# A helical minibinder against the protein A9BAB2

Target sequence (UniProt A9BAB2): MRQRLTVSESKAIFHKEFPFVVPAVYRRLVDELIVELNLLKNQERFVADGVFAIGLTSIFLDFTKGYKPENQKGILLEAICKCTGFSASNLEQIALEAKKLANGLNTNEIKSLITDNNRDEKESTYKLINKNNHYSRIIAIGIYKLVDMQSNGFNKEEATENSYLDLVNNFGYTKERVEKDVNLYKSSLDKIEKALELIEMNIKDEKRRNKERVSRTKPGQ

Starting binder, 120 residues: SDEELYQRAESLKESGQFDQARDIFSRVVQRYPDHAKAWRELGRTLQEMGDYQRAVDSFRQAISMNPEDVDAYKRMAESLRRMGQYYEAIEMYYEAYYINPDDEQIWRALEEAWRLLEEE

Backbone model:
Amino acid sequence: MRQRLTVSESKAIFHKEFPFVVPAVYRRLVDELIVELNLLKNQERFVADGVFAIGLTSIFLDFTKGYKPENQKGILLEAICKCTGFSASNLEQIALEAKKLANGLNTNEIKSLITDNNRDEKESTYKLINKNNHYSRIIAIGIYKLVDMQSNGFNKEEATENSYLDLVNNFGYTKERVEKDVNLYKSSLDKIEKALELIEMNIKDEKRRNKERVSRTKPGQ
Amino acid sequence: SDEELYQRAESLKESGQFDQARDIFSRVVQRYPDHAKAWRELGRTLQEMGDYQRAVDSFRQAISMNPEDVDAYKRMAESLRRMGQYYEAIEMYYEAYYINPDDEQIWRALEEAWRLLEEE
């Protein structure tokens, strides 16, 4: 019998650990992360390795770029992680270490790192960069970000943007699945940026209408 | 009357006469293309008949007119799942979850859809 949290239990813990209002524009991100982390935690092959940690922290930072108030952002990540059985500080440290390990490497050098079983005794099994980890969209983004060292951002030249696909089979995944998830990630970022712009426009319009309403003597309509 | 046609189609659907219900609901949405409830019921009827693609199309119309229709999102997701389009199903379940986050049926459906995607 497996001992695991249900998604409902994870969500209950989240509300206890994050006793603030999540702005509507971020609620889908939060809910998707809780569900996905809950499901991954229950998978036998899943390891919270460096590629996964890079993916998770990158997704969170990219989607919460405009989050207010800023001081709740770290508490939000901590709550998402804790409610699904992860440690945000541990994952952030693992992501940092994995980035340092891969720093300055080209795609072929990263392939060697993935396949080299005897490079470092501290990394002999599944330390920072693992193959055959349980697949997830988070891992797909981690692979993409691991290789995306020079370009910054999501719409890069084909030669630079697609070099992460050369690694995918070394991790034990299919190129088509990873590419689809990376493209969905990019599309989702565009959607949230547009939603934030609309929210700012509505706030400005509401302030203008409130000024006009206060200056009028119309009792009601 | 139009309300009588709608009610008759619902009665036919509930009695399992899906072909007749589909035909009447189709007439209602053709005459009243902004009839969100009729689009949703057409989608439900098509779903019962196993016509999942047309069900998805009908639910999408209902959602365009009533973006808060949790049932339409949930049923659209179910139809997508039955067609093996698991990522699209998961996205629609998240839409339903966003509207009604306390619905444990949505959480369970999400868990199952993710499991099916893993097995692919």
């Amino acid at each position: 019998m497996r001992q695991r949290l249900t998604v409902s239990e994870s969500k209950a813990i989240f509300h206890k650990e994050f006793p603030f209002v999540v702005p509507a524009v971020y609620r889908r991100l939060v809910d998707e992360l809780i569900v996905e982390l809950n499901l991954l935690k229950n998978q036998e092959r899943f390891v919270a390795d460096g590629v996964f940690a890079i993916g998770l922290t990158s997704i969170f930072l990219d989607f919460t770029k405009g989050y207010k108030p800023e001081n709740q952002k770290g508490i939000l990540l901590e709550a998402i992680c804790k409610c699904t059985g992860f440690s945000a500080s541990n994952l952030e440290q693992i992501a940092l270490e994995a980035k340092k390990l891969a720093n300055g490497l080209n795609t072929n050098e990263i392939k060697s790192l993935i396949t080299d079983n005897n490079r470092d005794e501290k990394e002999s099994t599944y330390k920072l960069i693992n193959k055959n980890n349980h697949y997830s969209r988070i891992i797909a983004i981690g692979i993409y970000k691991l290789v995306d060292m020079q370009s910054n951002g999501f719409n890069k030249e084909e030669a630079t943007e697609n070099s992460y696909l050369d690694l995918v089979n070394n991790f034990g995944y299919t190129k088509e699945r990873v590419e689809k998830d990376v493209n969905l990630y990019k599309s989702s970022l565009d959607k949230i940026e547009k939603a934030l712009e609309l929210i700012e426009m509505n706030i400005k319009d509401e302030k203008r209408r409130n000024k006009e309403r206060v200056s009028r003597t119309k009792p009601g309509q | 009357s139009d309300e009588e046609l709608y009610q008759r189609a619902e009665s036919l659907k509930e009695s399992g006469q899906f072909d007749q219900a589909r035909d009447i609901f189709s007439r209602v949405v053709q005459r009243y293309p902004d009839h969100a409830k009729a689009w949703r019921e057409l989608g439900r009827t098509l779903q019962e008949m196993g016509d999942y693609q047309r069900a998805v199309d009908s639910f999408r119309q209902a959602i365009s007119m009533n973006p808060e229709d949790v049932d339409a999102y949930k049923r659209m997701a179910e139809s997508l799942r039955r067609m093996g389009q698991y990522y699209e199903a998961i996205e629609m379940y998240y839409e339903a979850y966003y509207i009604n986050p306390d619905d444990e049926q949505i959480w369970r459906a999400l868990e199952e859809a993710w499991r099916l995607l893993e097995e692919e």

The target site was mostly helical. One stretch presented hydrophobic V35 and L39 among the charged R28, D31, E32 and E36. Around it lay R4, V7, S8 and K11, the loop from H134 to S136, and the helical residues R137, R177, K180, D181 and L184.

All structures and binding effects described here were computed, and none was measured. Each mutant was made from and compared with the reference, the best design up to that point. The starting binder had no well-defined position on the target.

## The face of binder helices 6 and 7

W107Y+W114Y+E118Y placed tyrosines along binder helix 7, where the original residues had no assignable contacts. The combination was predicted to be neutral. The binder still lacked a definite pose, and the starting design remained the reference.

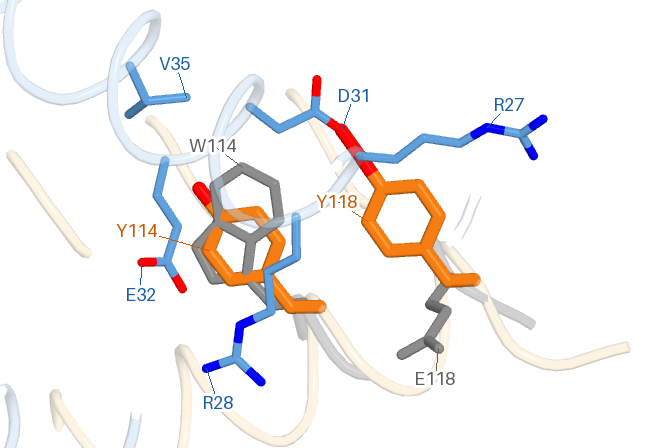
W114Y and E118Y near target R28, D31, E32 and V35, with old side chains in gray, new ones in orange and target residues in blue. Each close-up shows one of several predicted models, with close polar atoms joined by dashes; only those that persist from model to model count as bonds in the text.

W107Y+E118Y left the binder's W114 in place. The modelled interface was no better than at the start, and no reliable contacts emerged to interpret.

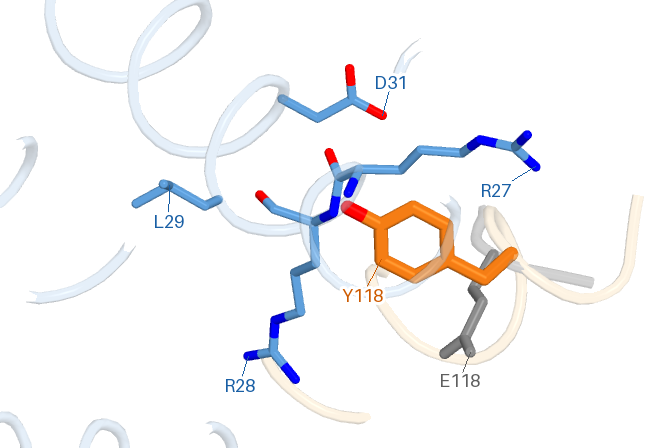
E118Y with target R27, R28, L29 and D31.

Y87N+E104T+W107D put smaller polar residues at position 87 of helix 6 and positions 104 and 107 of helix 7, none of which had an established partner. This too was predicted to be neutral, leaving the placement unresolved, and it was set aside.

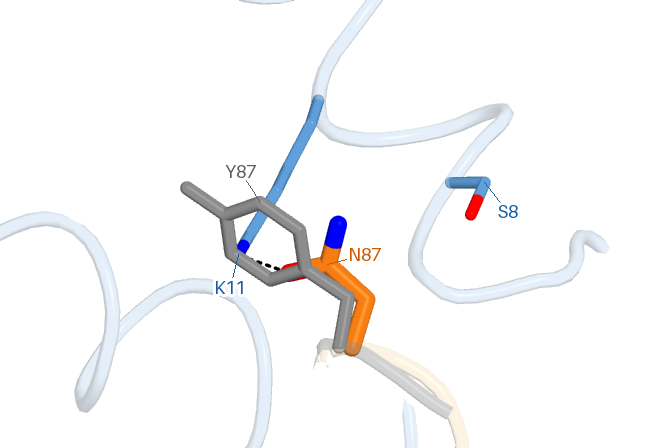
Y87N with target S8 and K11.

Y94W+E118Y enlarged a ring on helix 6 and replaced an acid on helix 7 of the still unplaced binder. The pair was predicted to strengthen binding and became the reference. In the pose that emerged, W94 lay against target R28, D31 and E32. Binder Y118 hydrogen-bonded to target E36, rested on L39, L40 and S136, and made a backbone hydrogen bond with H134. A broad indole can cover the aliphatic stems of charged side chains, which may have helped fix the pose. E118Y had not sufficed in earlier combinations, suggesting a role for W94, although Y94W was never tested alone.

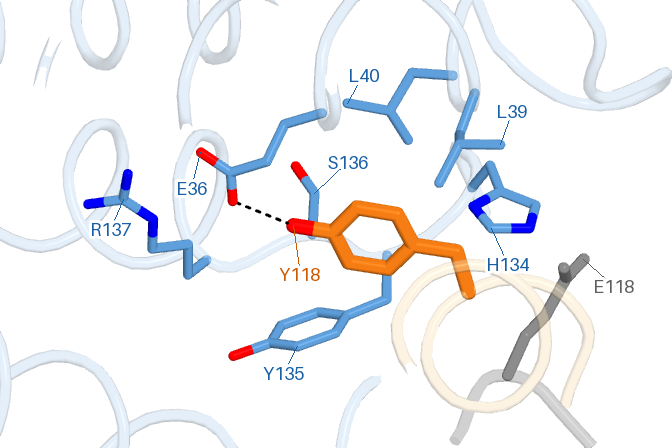
E118Y with target E36, L39, L40 and H134 to R137.

## Helix 7 opposite target K11, E32 and D181

In I24K+Y98E+L117Y, the replaced I24 of helix 2 had no lasting target contact. Y98 of helix 6 had lain against target R27 and R28 and bonded to the R28 backbone, while L117 of helix 7 had a backbone hydrogen bond to R177. Predicted binding hardly changed, and the mutant was not kept. Y117 added packing against R177 and a hydrogen bond to D181, but E98 only grazed R28, and binder Y87 exchanged D181 for R137. Gains and losses may have cancelled.

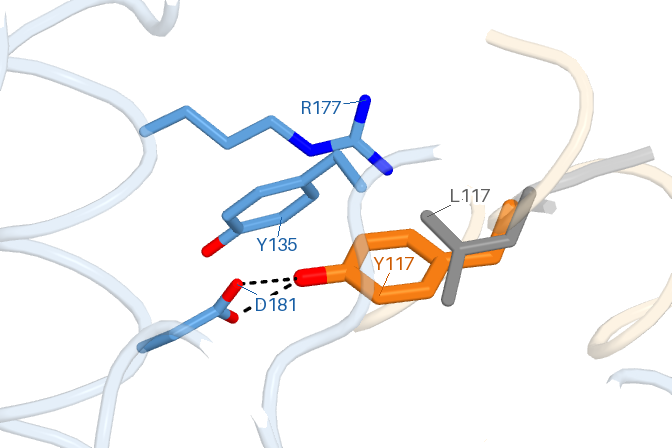
L117Y with target Y135, R177 and D181.

W107Y altered a ring that sat on target V7, K11 and V35. It was predicted to be neutral, so the reference stood. Tyrosine preserved that packing and added a hydrogen bond to K11, while other contacts shifted, including the loss of a salt bridge from binder E88 to target K180. Either ring appeared to suit this patch.

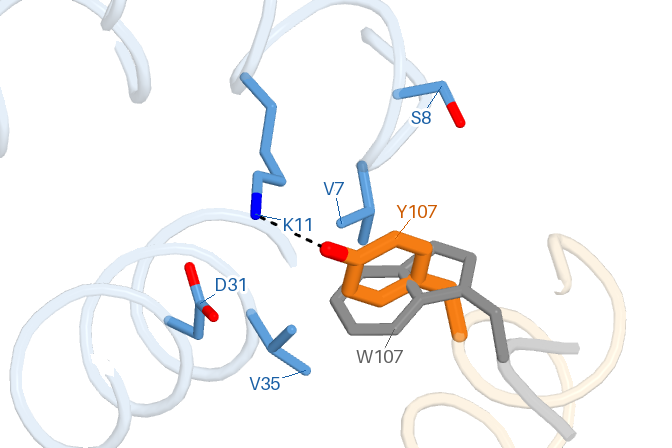
W107Y with target V7, S8, K11, D31 and V35.

L117Y was next made alone, at the leucine whose backbone bonded to target R177. It was predicted to destabilize the complex severely and was discarded. The binder no longer held a definite pose. The contacts did not explain why the same substitution had been tolerated alongside I24K and Y98E.

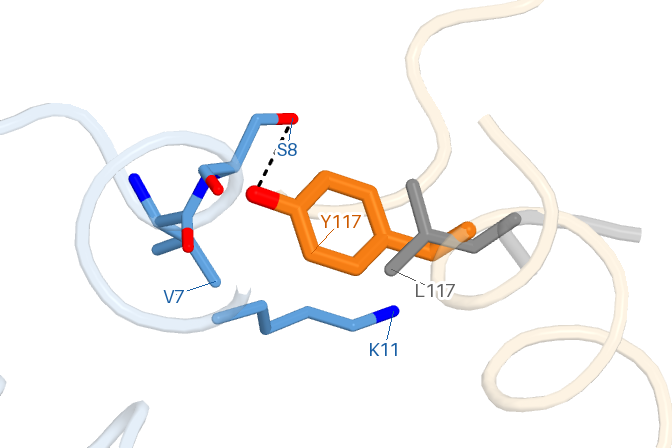
L117Y with target V7, S8 and K11.

W107Y+W114Y+L117Y joined those two substitutions to one at W114, which had covered target E32, V35, E36 and L39. The modelled interface improved greatly, and all three were carried forward. Y107 hydrogen-bonded to target K11 and D31, Y114 to E32, and Y117 to D181, while Y114 retained the packing on E32, V35 and E36. Tyrosine offers both a flat surface and a hydroxyl donor, a plausible match for hydrophobic patches bordered by carboxylates. Since W107Y alone was neutral and L117Y alone deleterious, the gain probably depended on Y114 or on the combination.

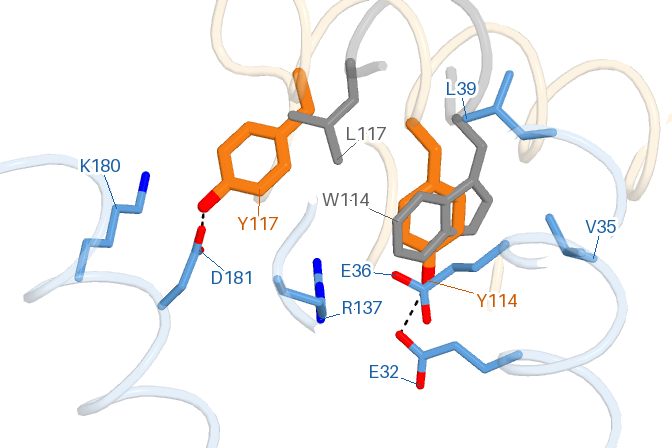
W114Y and L117Y with target E32, V35, E36, L39 and D181.

Y114N+R115I replaced the tyrosine bonded to target E32 and the neighbouring arginine that leaned on L39. Binding was predicted to weaken sharply, and the reference was retained. No dependable pose remained. Asparagine was probably too small to reproduce the ring's reach and packing, though the branched isoleucine may also have contributed.

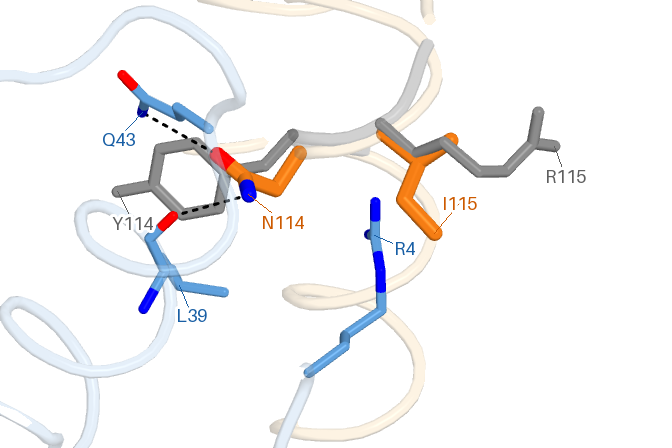
Y114N and R115I with target R4, L39 and Q43.

## The margins near target R28 and L39

E95R+Y97L+Y98E+E119Y changed both helices. On helix 6, Y97 had hydrogen-bonded to target D31 and Y98 had touched R28, whereas E95, like E119 on helix 7, had no persistent partner. The set was predicted to be slightly beneficial and was adopted. Y119 lay against target L39 and H134 and hydrogen-bonded to Q43, and the new helix 6 residues made no steady contact. The rings at 97 and 98 thus seemed dispensable, but no single substitution could be credited.

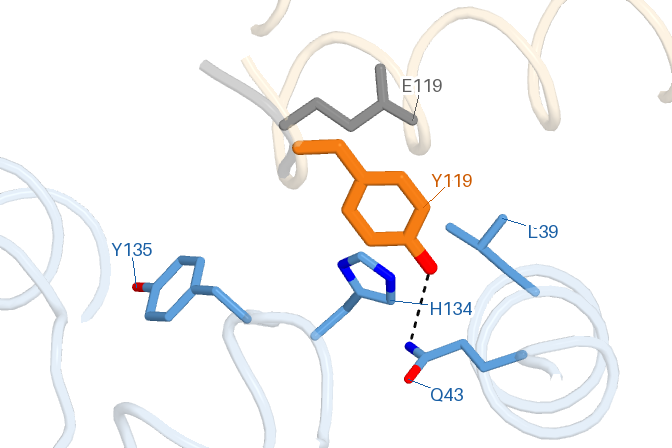
E119Y with target L39, Q43, H134 and Y135.

R108Q+R115Q+Y119E removed that new tyrosine from L39, Q43 and H134 and replaced two helix 7 arginines, of which only R115 had steadily touched the target, at L39. The modelled interface improved slightly, giving a new reference. Q115 still met L39, while Q108 and E119 had no lasting partners. The contacts did not account for the gain, although reduced positive charge might have helped near the target's basic residues.

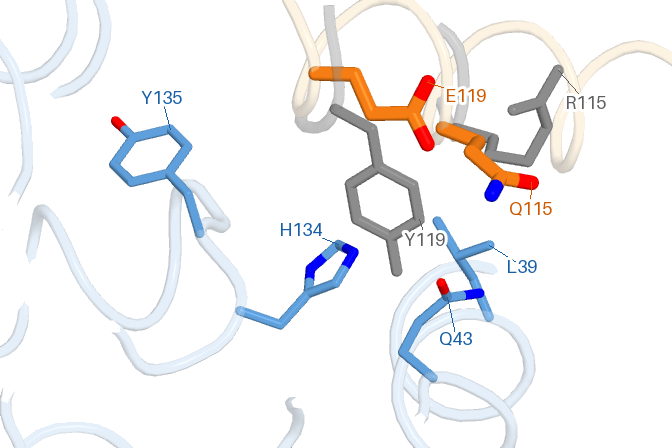
R115Q and Y119E with target L39, Q43, H134 and Y135.

## Across the site from target S8 to L184

E104W+Y117F replaced a glutamate hydrogen-bonded to target S8 and removed the hydroxyl of a tyrosine that lay against R177 and bonded to D181. The pair was predicted to be strongly deleterious and was not retained. The binder's placement became uncertain. Bulk at 104, the loss of polar contacts, or both could have been responsible, though earlier designs had held a pose with leucine, which has no hydroxyl, at 117.

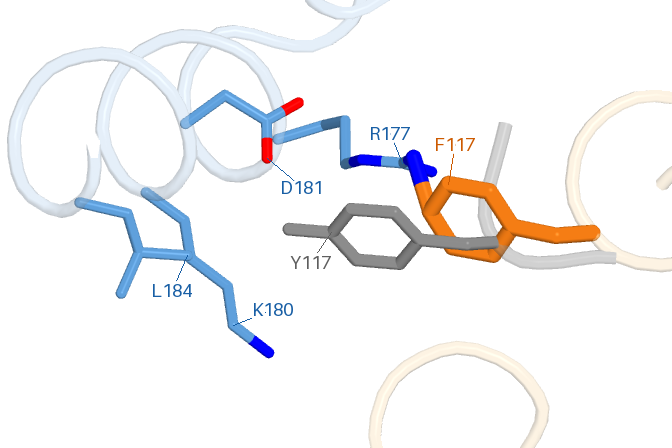
Y117F with target R177, K180, D181 and L184.

Y87W+E104D enlarged the ring resting on target L184 and shortened the acid bonded to S8. The predicted stability of the complex stayed about the same, and the reference was unchanged. D104 kept the bond to S8 and W87 reached R137 as well as L184, but binder E111 lost its salt bridge with target R4. Position 104 appeared to accept an acid of either length.

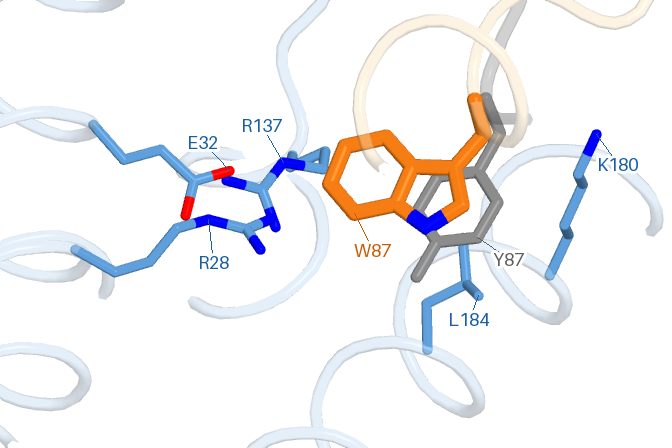
Y87W with target R137, K180 and L184.

R95A+Q115A trimmed an arginine with no steady partner and the glutamine that touched target L39. These substitutions were predicted to stabilize the complex slightly and were kept. A115 still met L39, and binder E111 joined it there, while Y118 left L39 and Y117 lost its packing on D181. A long side chain seemed unnecessary at 115, but the source of the small gain was unclear.

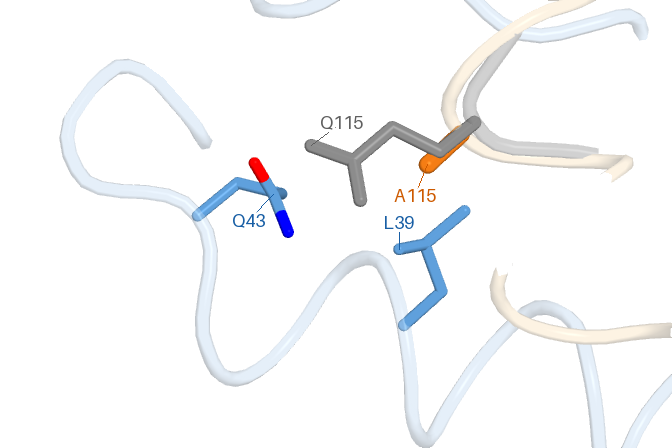
Q115A with target L39 and Q43.

Y107K replaced the ring that covered target V7, K11 and V35 and hydrogen-bonded to K11 and D31. The modelled interface deteriorated drastically, and the mutant was rejected. No reliable pose survived. Because tryptophan and tyrosine had both served here, the likely cause was the loss of aromatic packing, perhaps compounded by a positive charge beside K11.

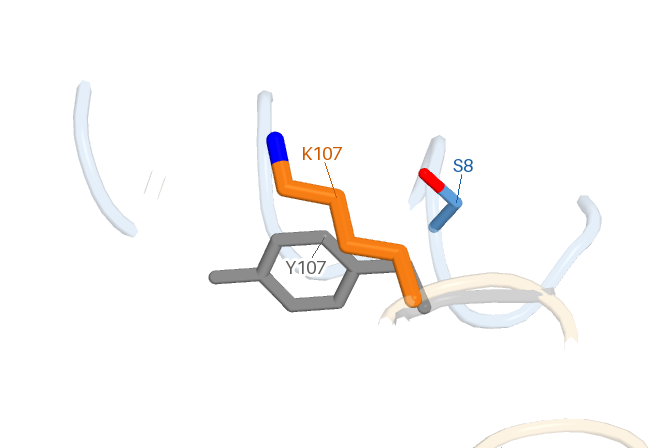
Y107K with target S8.

## The assembled interface

The best design was the reference obtained with R95A+Q115A. It differed from the start by Y94W+E95A+Y97L+Y98E+W107Y+R108Q+W114Y+R115A+L117Y+E118Y, had a confidently modelled interface, and was predicted to bind far better.

Final sequence: SDEELYQRAESLKESGQFDQARDIFSRVVQRYPDHAKAWRELGRTLQEMGDYQRAVDSFRQAISMNPEDVDAYKRMAESLRRMGQYYEAIEMYWAALEINPDDEQIYQALEEAYALYYEE

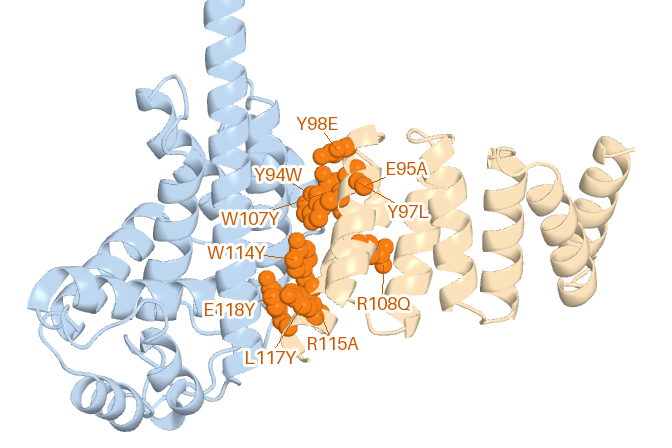
The final complex, with the target in pale blue, the binder in pale orange and side chains that differ from the start as orange spheres.

The predictions favored a binder face of aromatic residues that could both pack and hydrogen-bond. On helix 6, W94 covered target R28, D31 and E32. On helix 7, each interface tyrosine paired with a target carboxylate: Y107 with D31 while lying on V7, K11 and V35, Y114 with E32, Y117 with D181, and Y118 with E36 beside Y135 to R137. Around them, binder E91 and E111 formed salt bridges with target R28 and R4, respectively, an acid at 104 met S8, and a ring at 87 met L184. Alanine sufficed at 115, and rings were not needed at 97, 98 or 119.

The predictions disfavored lysine at 107 and the pairs Y114N+R115I and E104W+Y117F. They also disfavored introducing Y117 alone, and favored it when it arrived together with Y107 and Y114.